Student: The target is a DUF1018 domain-containing protein from Methylococcaceae: MKHPKVDNRNRYYRQLQVGKEQLCWDDEFYYGIWLPLQGAILKNGKYSASTLSIGQLSQAVEKMKASGFKPTSKRKFTHDNKDWRAPRIAKINALWCALADAGKVEDKSQAACEAWCKKYTKKDRLQWSQSAQLNQCIEQLKQWAGRVGVKLEESQ

The starting minibinder is: NKEEDRRFFELLIRLLRYLAKRRGKKAKKSEMQEAVDSLEENYYNPPNKKAFKKIFSFLSKRDRKMLIFFLEEMAKKFPKFFEIFLELIEEQ

Modelled complex:
Amino acid sequence: MKHPKVDNRNRYYRQLQVGKEQLCWDDEFYYGIWLPLQGAILKNGKYSASTLSIGQLSQAVEKMKASGFKPTSKRKFTHDNKDWRAPRIAKINALWCALADAGKVEDKSQAACEAWCKKYTKKDRLQWSQSAQLNQCIEQLKQWAGRVGVKLEESQ
Amino acid sequence: NKEEDRRFFELLIRLLRYLAKRRGKKAKKSEMQEAVDSLEENYYNPPNKKAFKKIFSFLSKRDRKMLIFFLEEMAKKFPKFFEIFLELIEEQ
């Protein structure tokens, strides 16, 4: 109802952006090297996924999914050497739940937590966030909990 | 086609410059960038094999794998030109 029948092209564009983020490719590599290699051409001075055929889009997504295209150097495109996000996201959720259990937050849901964090992460999902953004969310939630006397469980 | 060969050669140069930027502040970064400039200058001549070998010698093992993957993809479309670079790597 609020989502009219989605063009298959829009689904591929979303998958490419998620893949870019998961593989931690910067804009210079993705737009300047990866897309042209897949067959993208210039449009308005930029290489755009919109210039790829459906077949080219499918192949590009499959190359990302196969993870056989994880160049060793892509670890150097991010600040992450390991998947550290899971513990930090868990900390954010725990702080959010503690504030909600103390009556300081009306909506305990993860969606509300992610909406609150978005001013720091600039992302719709916490798992798409960078190290500094997640750290900032944690620090802001800790400061809020401290101000209102909410105590997080100490097994953290 | 010559226009497509040029387009993909320019993409190769872009990749090599991207990789050179990642060498940090060392003198090797400057030497690698100079070698990339030399390789780019000879597009319309036979490829500058010496410049390419020098560039390759400055790459880490991880960046070499990335470059080889890139060249193999290019060679599927333009084998005459890009197989020259793969042959130079095998001679190493």

Tutor: Every structure here, and every verdict on whether binding rises, falls or holds, is computed rather than measured.

Student: Do the binder substitutions leucine 11 to tyrosine, tyrosine 18 to isoleucine and arginine 62 to aspartate leave the target bound more firmly?

Tutor: No, far less firmly in the prediction, so the starting design remains the baseline. On the binder's first helix, Leu11 rests against target Ile33, Pro36 and Leu37, while Tyr18 hydrogen-bonds to target Asp26 and covers Glu28, Phe29 and Ile33. Arg62, on the fourth helix, only grazes target Thr72. The variant cannot be placed reliably, and no single substitution can be blamed.

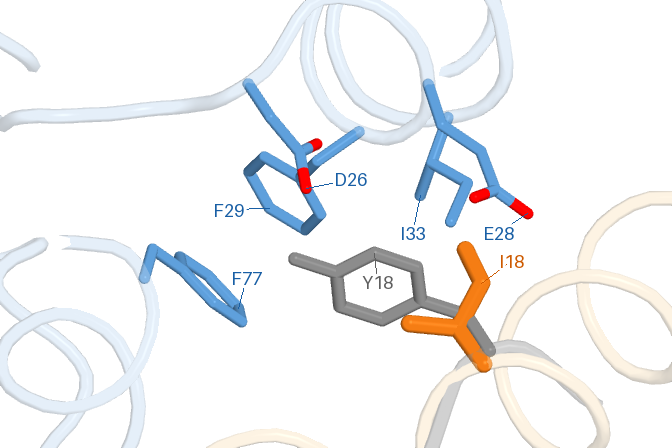
Tyrosine 18 to isoleucine on the earlier pose, with the old side chain gray, the new one orange, and target residues including Asp26, Glu28, Phe29 and Ile33 blue. The close-ups each come from a single predicted structure, whose polar contacts are dashed; the discussion ignores those that don't recur across predictions.

Student: Should leucine 11 to isoleucine bind worse than the baseline?

Tutor: No, it is predicted to bind about the same, and the baseline stays. Ile11 keeps target Pro36 and Leu37 but loses Ile33. The binder shifts, bringing its Phe8 onto target Leu37 and its Leu15 onto target Phe29, which may compensate.

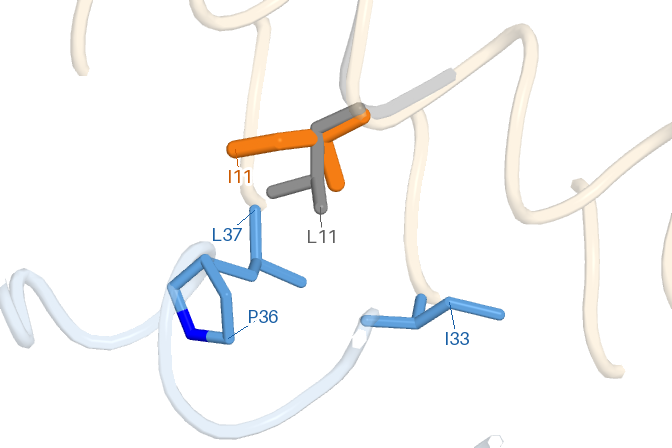
Leucine 11 to isoleucine beside target Ile33, Pro36 and Leu37.

Student: I'm worried that arginine 14 to phenylalanine, leucine 15 to valine and methionine 74 to tryptophan might wreck binding. Should I be?

Tutor: Yes, predicted binding worsens greatly, with no dependable pose. In the baseline, Arg14 hydrogen-bonds to the backbone of target Gly32, Leu15 touches target Ile33, and Met74 touches target Leu37. Phenylalanine cannot make that bond, though either size change could also hurt.

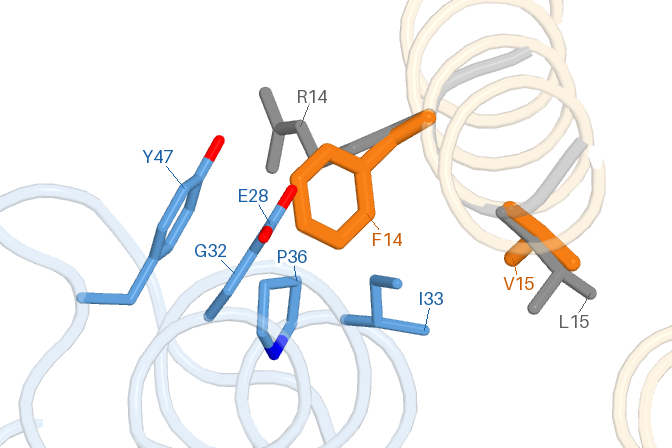
Arginine 14 to phenylalanine and leucine 15 to valine near target Gly32, Ile33 and Pro36.

Student: Would you keep or drop arginine 7 to serine with tyrosine 18 to valine?

Tutor: Drop it; modelled binding suffers badly, and the placement is uncertain. Arg7 has no lasting target contact, so the likelier cost is losing Tyr18's ring and its hydrogen bond to target Asp26.

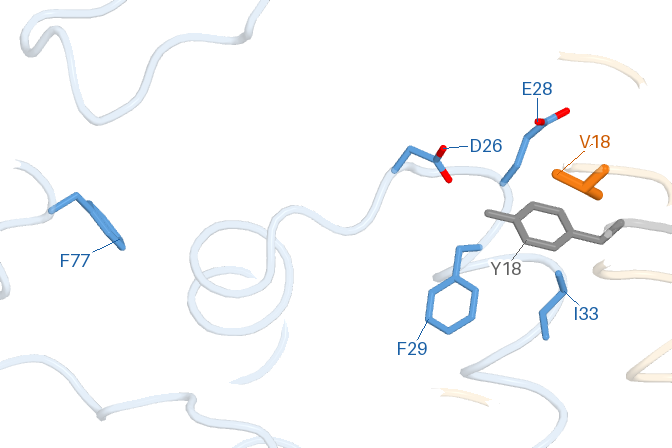
Tyrosine 18 to valine near target Asp26, Glu28 and Phe29.

Student: Does leucine 15 to alanine with arginine 22 to isoleucine hold the target more tightly?

Tutor: Seemingly not; its predicted grip loosens, and no clear pose emerges. Arg22 makes no consistent contact, whereas Leu15 meets target Ile33, which alanine may be too short to reach.

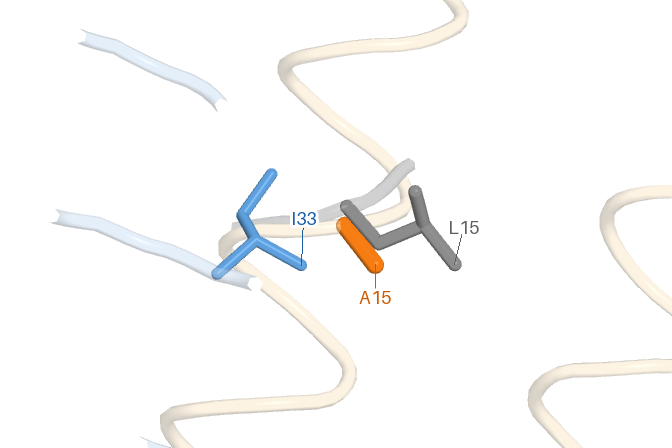
Leucine 15 to alanine beside target Ile33.

Student: Would glutamate 10 to proline with leucine 15 to phenylalanine bind any differently?

Tutor: Yes, more strongly in the prediction, and both enter the baseline. Phe15 keeps target Ile33 and adds Phe29, while binder Phe70 gains target Ile33. The larger ring plausibly fills this hydrophobic patch better. Position 10 has no steady contact before or after, but proline could matter by altering the helix.

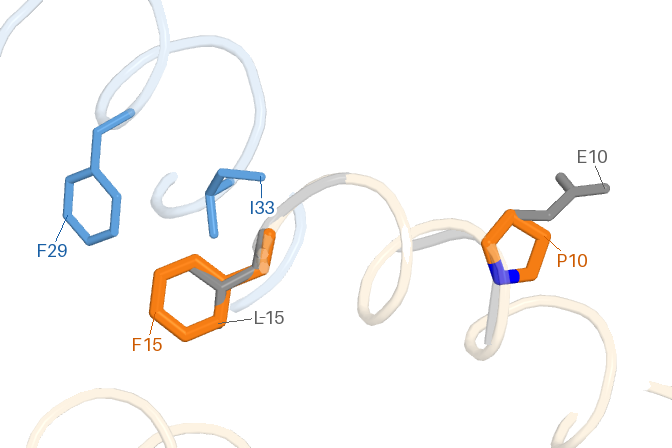
Leucine 15 to phenylalanine and glutamate 10 to proline, with target Phe29 and Ile33.

Student: I'm curious whether leucine 11 to isoleucine with lysine 21 to arginine binds more firmly than this baseline.

Tutor: No, the computed hold is far weaker, without a trustworthy pose. Lys21 forms a salt bridge with target Glu28, and arginine keeps the charge but changes its shape. Ile11 is tolerated in the starting design but may not be here, so either could be responsible.

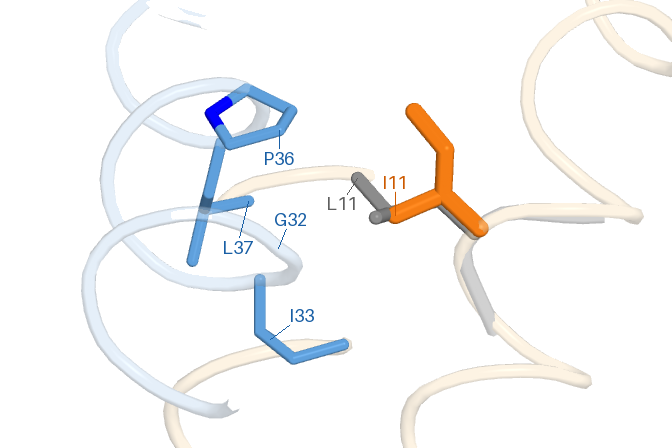
Leucine 11 to isoleucine near target Gly32, Ile33, Pro36 and Leu37.

Student: Should leucine 11 to tyrosine alone bind worse?

Tutor: Yes, it is expected to bind far worse, and it finds no settled position. This step isolates position 11. A bulky ring with a polar tip probably fits poorly where leucine nestles among target Ile33, Pro36 and Leu37.

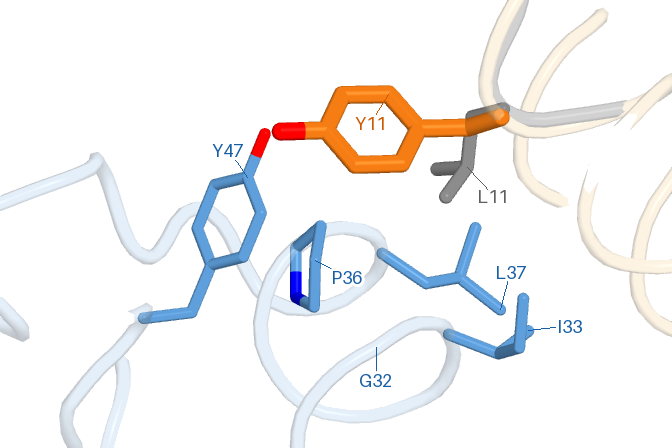
Leucine 11 to tyrosine near target Ile33, Pro36, Leu37 and Tyr47.

Student: Should I worry about leucine 11 to isoleucine with methionine 66 to glutamine?

Tutor: Yes, predicted binding falls sharply. Met66 lies against target Phe29, so the pair alters two hydrophobic contacts at once. With no reliable pose, the contacts cannot say which matters.

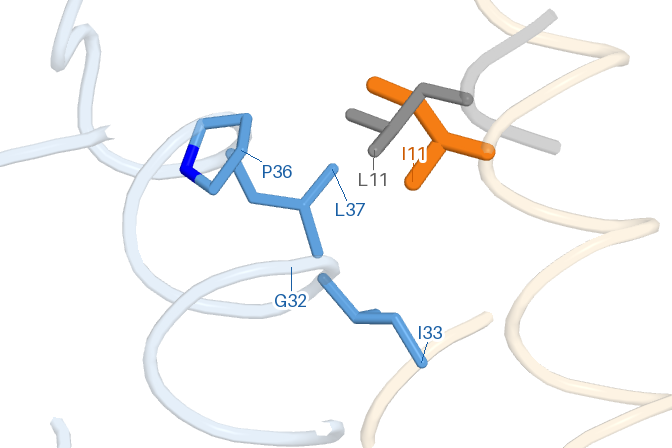
Leucine 11 to isoleucine with target Gly32, Ile33, Pro36 and Leu37.

Student: Would you keep arginine 14 to leucine with arginine 62 to tryptophan?

Tutor: Drop it; computed binding suffers greatly, and the pose is unresolved. Leucine cannot replace Arg14's hydrogen bond to target Gly32, and tryptophan adds bulk where Arg62 touches target Lys108. Either might explain the loss.

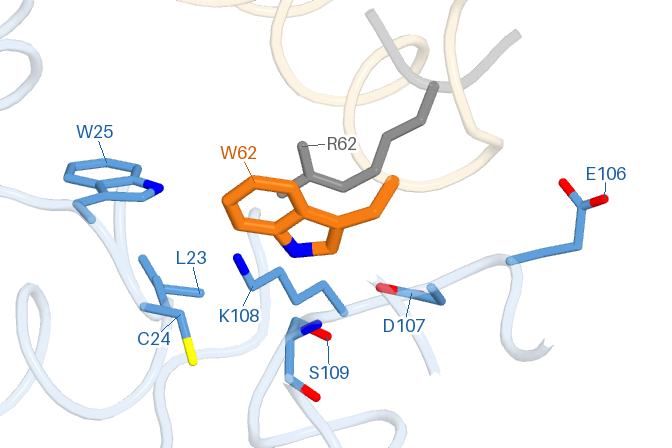
Arginine 62 to tryptophan near target Trp25, Glu106 and Lys108.

Student: Does combining lysine 61 to glycine, methionine 66 to glutamine and phenylalanine 70 to isoleucine tighten the hold?

Tutor: Seemingly yes, by a large predicted margin, and all three join the baseline. Position 61 has no steady target contact either way, and Gln66 still meets target Phe29. Ile70 keeps target Leu37 and trades Ile33 for Phe29. The binder shifts, its Phe8 reaching target Leu37 and its Phe69 reaching target Trp25. A smaller residue at 70 may let the helix seat better, but the credit cannot be divided.

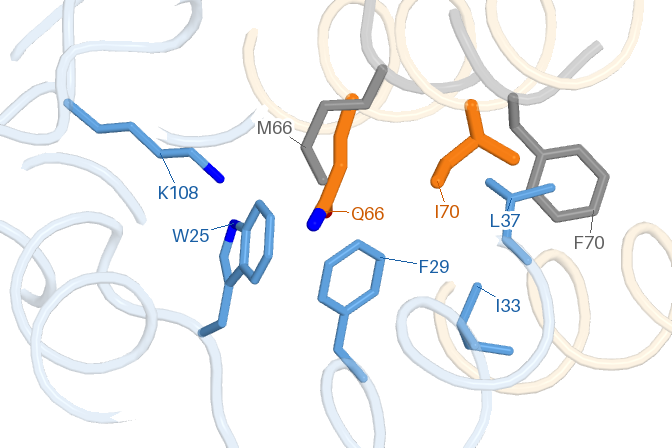
Phenylalanine 70 to isoleucine and methionine 66 to glutamine near target Trp25, Phe29, Ile33 and Leu37.

Student: Would tyrosine 18 to histidine, arginine 62 to aspartate and methionine 74 to leucine bind any differently?

Tutor: Yes, far more weakly in the model. His18 hydrogen-bonds to target Glu28 but gives up Asp26 and Phe29. Leu74 still touches target Leu37, and position 62 has no stable contact in either design, so suspicion falls on the shorter ring at 18.

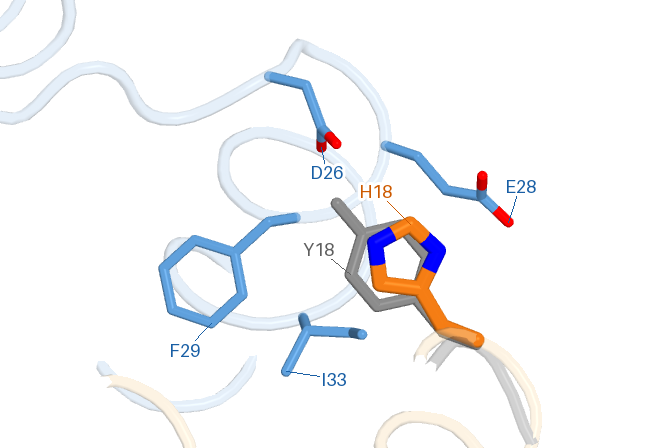
Tyrosine 18 to histidine beside target Asp26, Glu28 and Phe29.

Student: Does glutamate 73 to glutamine leave the target bound more firmly?

Tutor: Yes, more firmly by prediction, and it is carried forward. Glu73 forms a salt bridge with target Lys63. Gln73 loses that but stays against target Leu37 and Lys63, adds Trp34 and hydrogen-bonds to Gln38. A neutral amide probably suits this partly hydrophobic spot because it is less costly to bury than a charge.

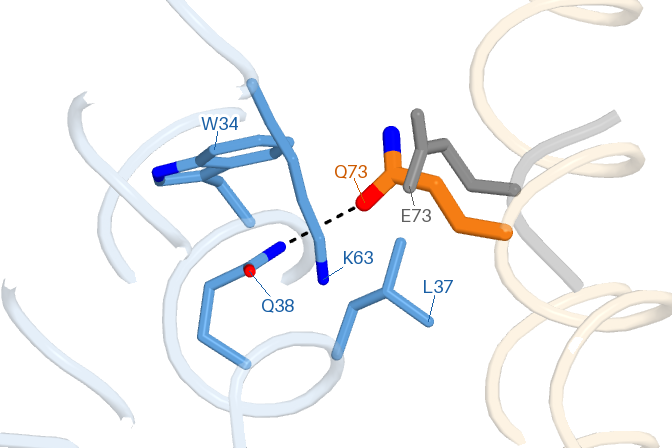
Glutamate 73 to glutamine among target Trp34, Leu37, Gln38 and Lys63.

Student: Might arginine 14 to lysine with methionine 74 to arginine wreck binding?

Tutor: Yes, binding is predicted to worsen greatly. Lys14 preserves the bond to target Gly32, while Arg74 swaps packing against target Leu37 for a hydrogen bond to its backbone. Binder Leu11 also loses target Ile33, and Gln73 loses target Leu37. The new bond apparently cannot repay the lost packing, though neither substitution is tested alone.

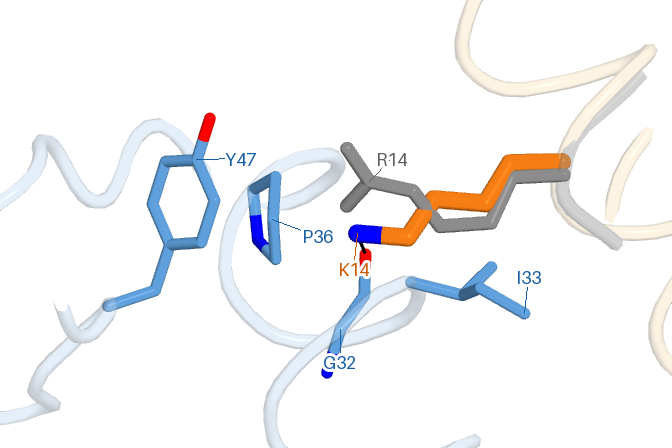
Arginine 14 to lysine near target Gly32, Ile33 and Pro36.

Student: Would you keep glutamine 73 to histidine?

Tutor: Drop it; predicted binding suffers. His73 hydrogen-bonds to target Lys63 but loses Trp34 and Gln38. Glutamate lacks those same partners, which suggests they underlie glutamine's advantage.

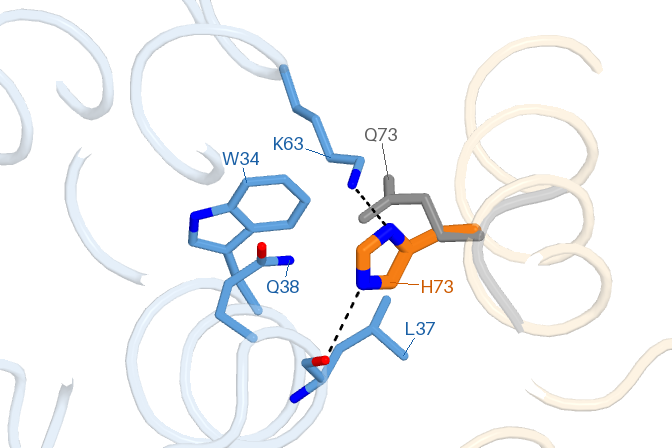
Glutamine 73 to histidine among target Trp34, Leu37, Gln38 and Lys63.

Student: Does leucine 11 to phenylalanine with arginine 62 to leucine hold on more tightly?

Tutor: Seemingly not; the modelled grip loosens greatly, leaving no convincing pose. In this baseline, Arg62 hydrogen-bonds to the backbone of target Ala100 and forms a salt bridge with Asp101, although it sits near the target's positive Lys108. Leucine can make neither bond, but the ring at 11 is also suspect, given the result with tyrosine.

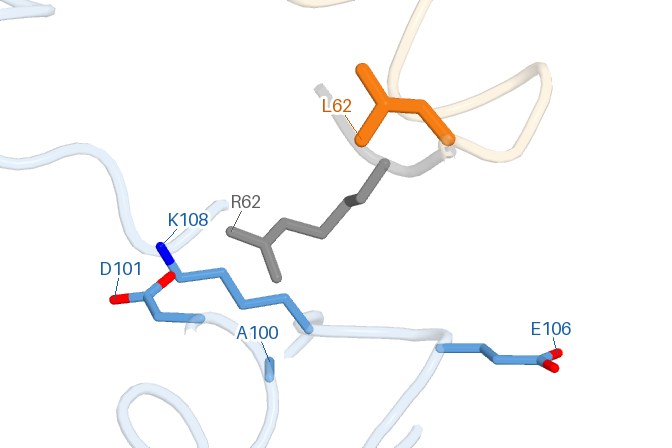
Arginine 62 to leucine near target Ala100, Asp101 and Lys108.

Student: Would phenylalanine 15 to leucine with arginine 62 to aspartate bind any differently?

Tutor: No, essentially no differently in the prediction, so the baseline stands. Leu15 now reaches both target Phe29 and Ile33, as phenylalanine does. Asp62 gives up arginine's bonds and lies near the target's negative Asp107, but hydrogen-bonds to the backbone of target Lys108. Unless opposing effects cancel, neither Phe15 nor Arg62 seems essential here.

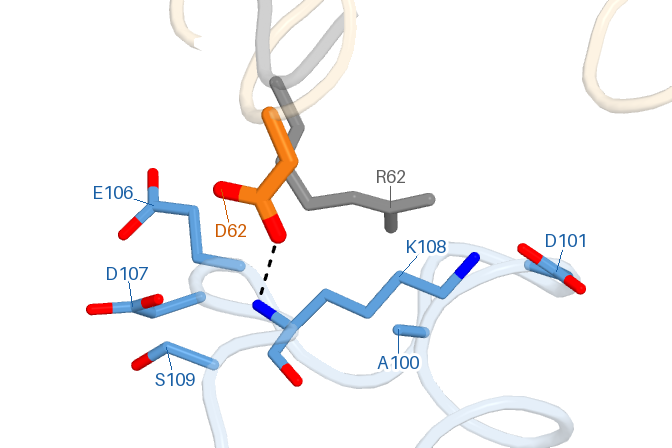
Arginine 62 to aspartate near target Asp101, Asp107 and Lys108.

Student: Does phenylalanine 69 to asparagine give a firmer hold?

Tutor: No, the expected hold is about the same, and Phe69 stays. Its ring touches target Trp25, Trp34, Lys63 and Ser67, whereas Asn69 only brushes Ser67. Binder Tyr18 gains target Ile33, but the contacts do not really explain why so little changes.

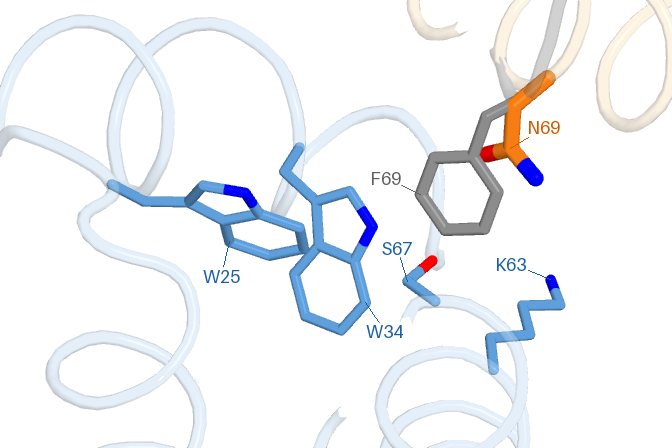
Phenylalanine 69 to asparagine near target Trp25, Trp34, Lys63 and Ser67.

Student: Which design is best overall?

Tutor: The one carrying Pro10, Phe15, Gly61, Gln66, Ile70 and Gln73. It has a confidently modelled interface and is predicted to bind far better than the start: NKEEDRRFFPLLIRFLRYLAKRRGKKAKKSEMQEAVDSLEENYYNPPNKKAFKKIFSFLSGRDRKQLIFILEQMAKKFPKFFEIFLELIEEQ

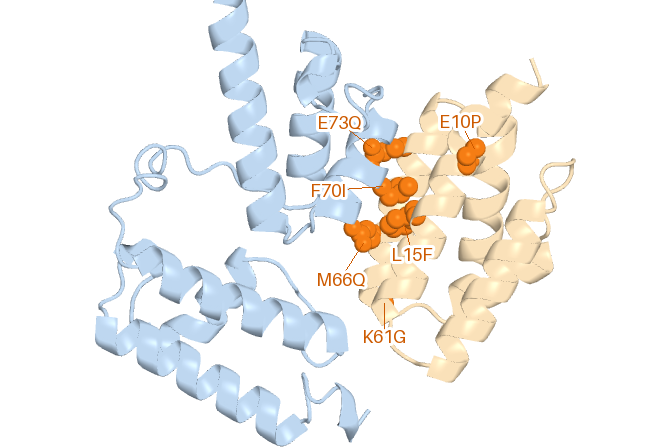
The final complex, with the target pale blue, the binder pale orange and side chains that differ from the start as orange spheres.

Student: What does this target want from a binder?

Tutor: The predictions favor two helices covering target Phe29, Ile33, Pro36 and Leu37 with well-sized hydrophobic side chains. On the binder, that means leucine at 11, phenylalanine or leucine at 15, methionine at 74, and isoleucine at 70, the last tested only alongside Gly61 and Gln66.

Around that patch they favor polar partners: Tyr18 for target Asp26, Arg14 for the backbone of target Gly32, Lys21 for target Glu28, and Gln73 for target Gln38 and Trp34. Of these, only Gln73 is supported by single substitutions. Binder positions 62 and 69 look more forgiving than their contacts suggest.

They argue against an aromatic ring at 11, and against glutamate or histidine at 73. Less certainly, since those substitutions come in groups, they discourage replacing Tyr18 or Arg14, shrinking 15 below leucine, or putting a charge or a large ring at 74.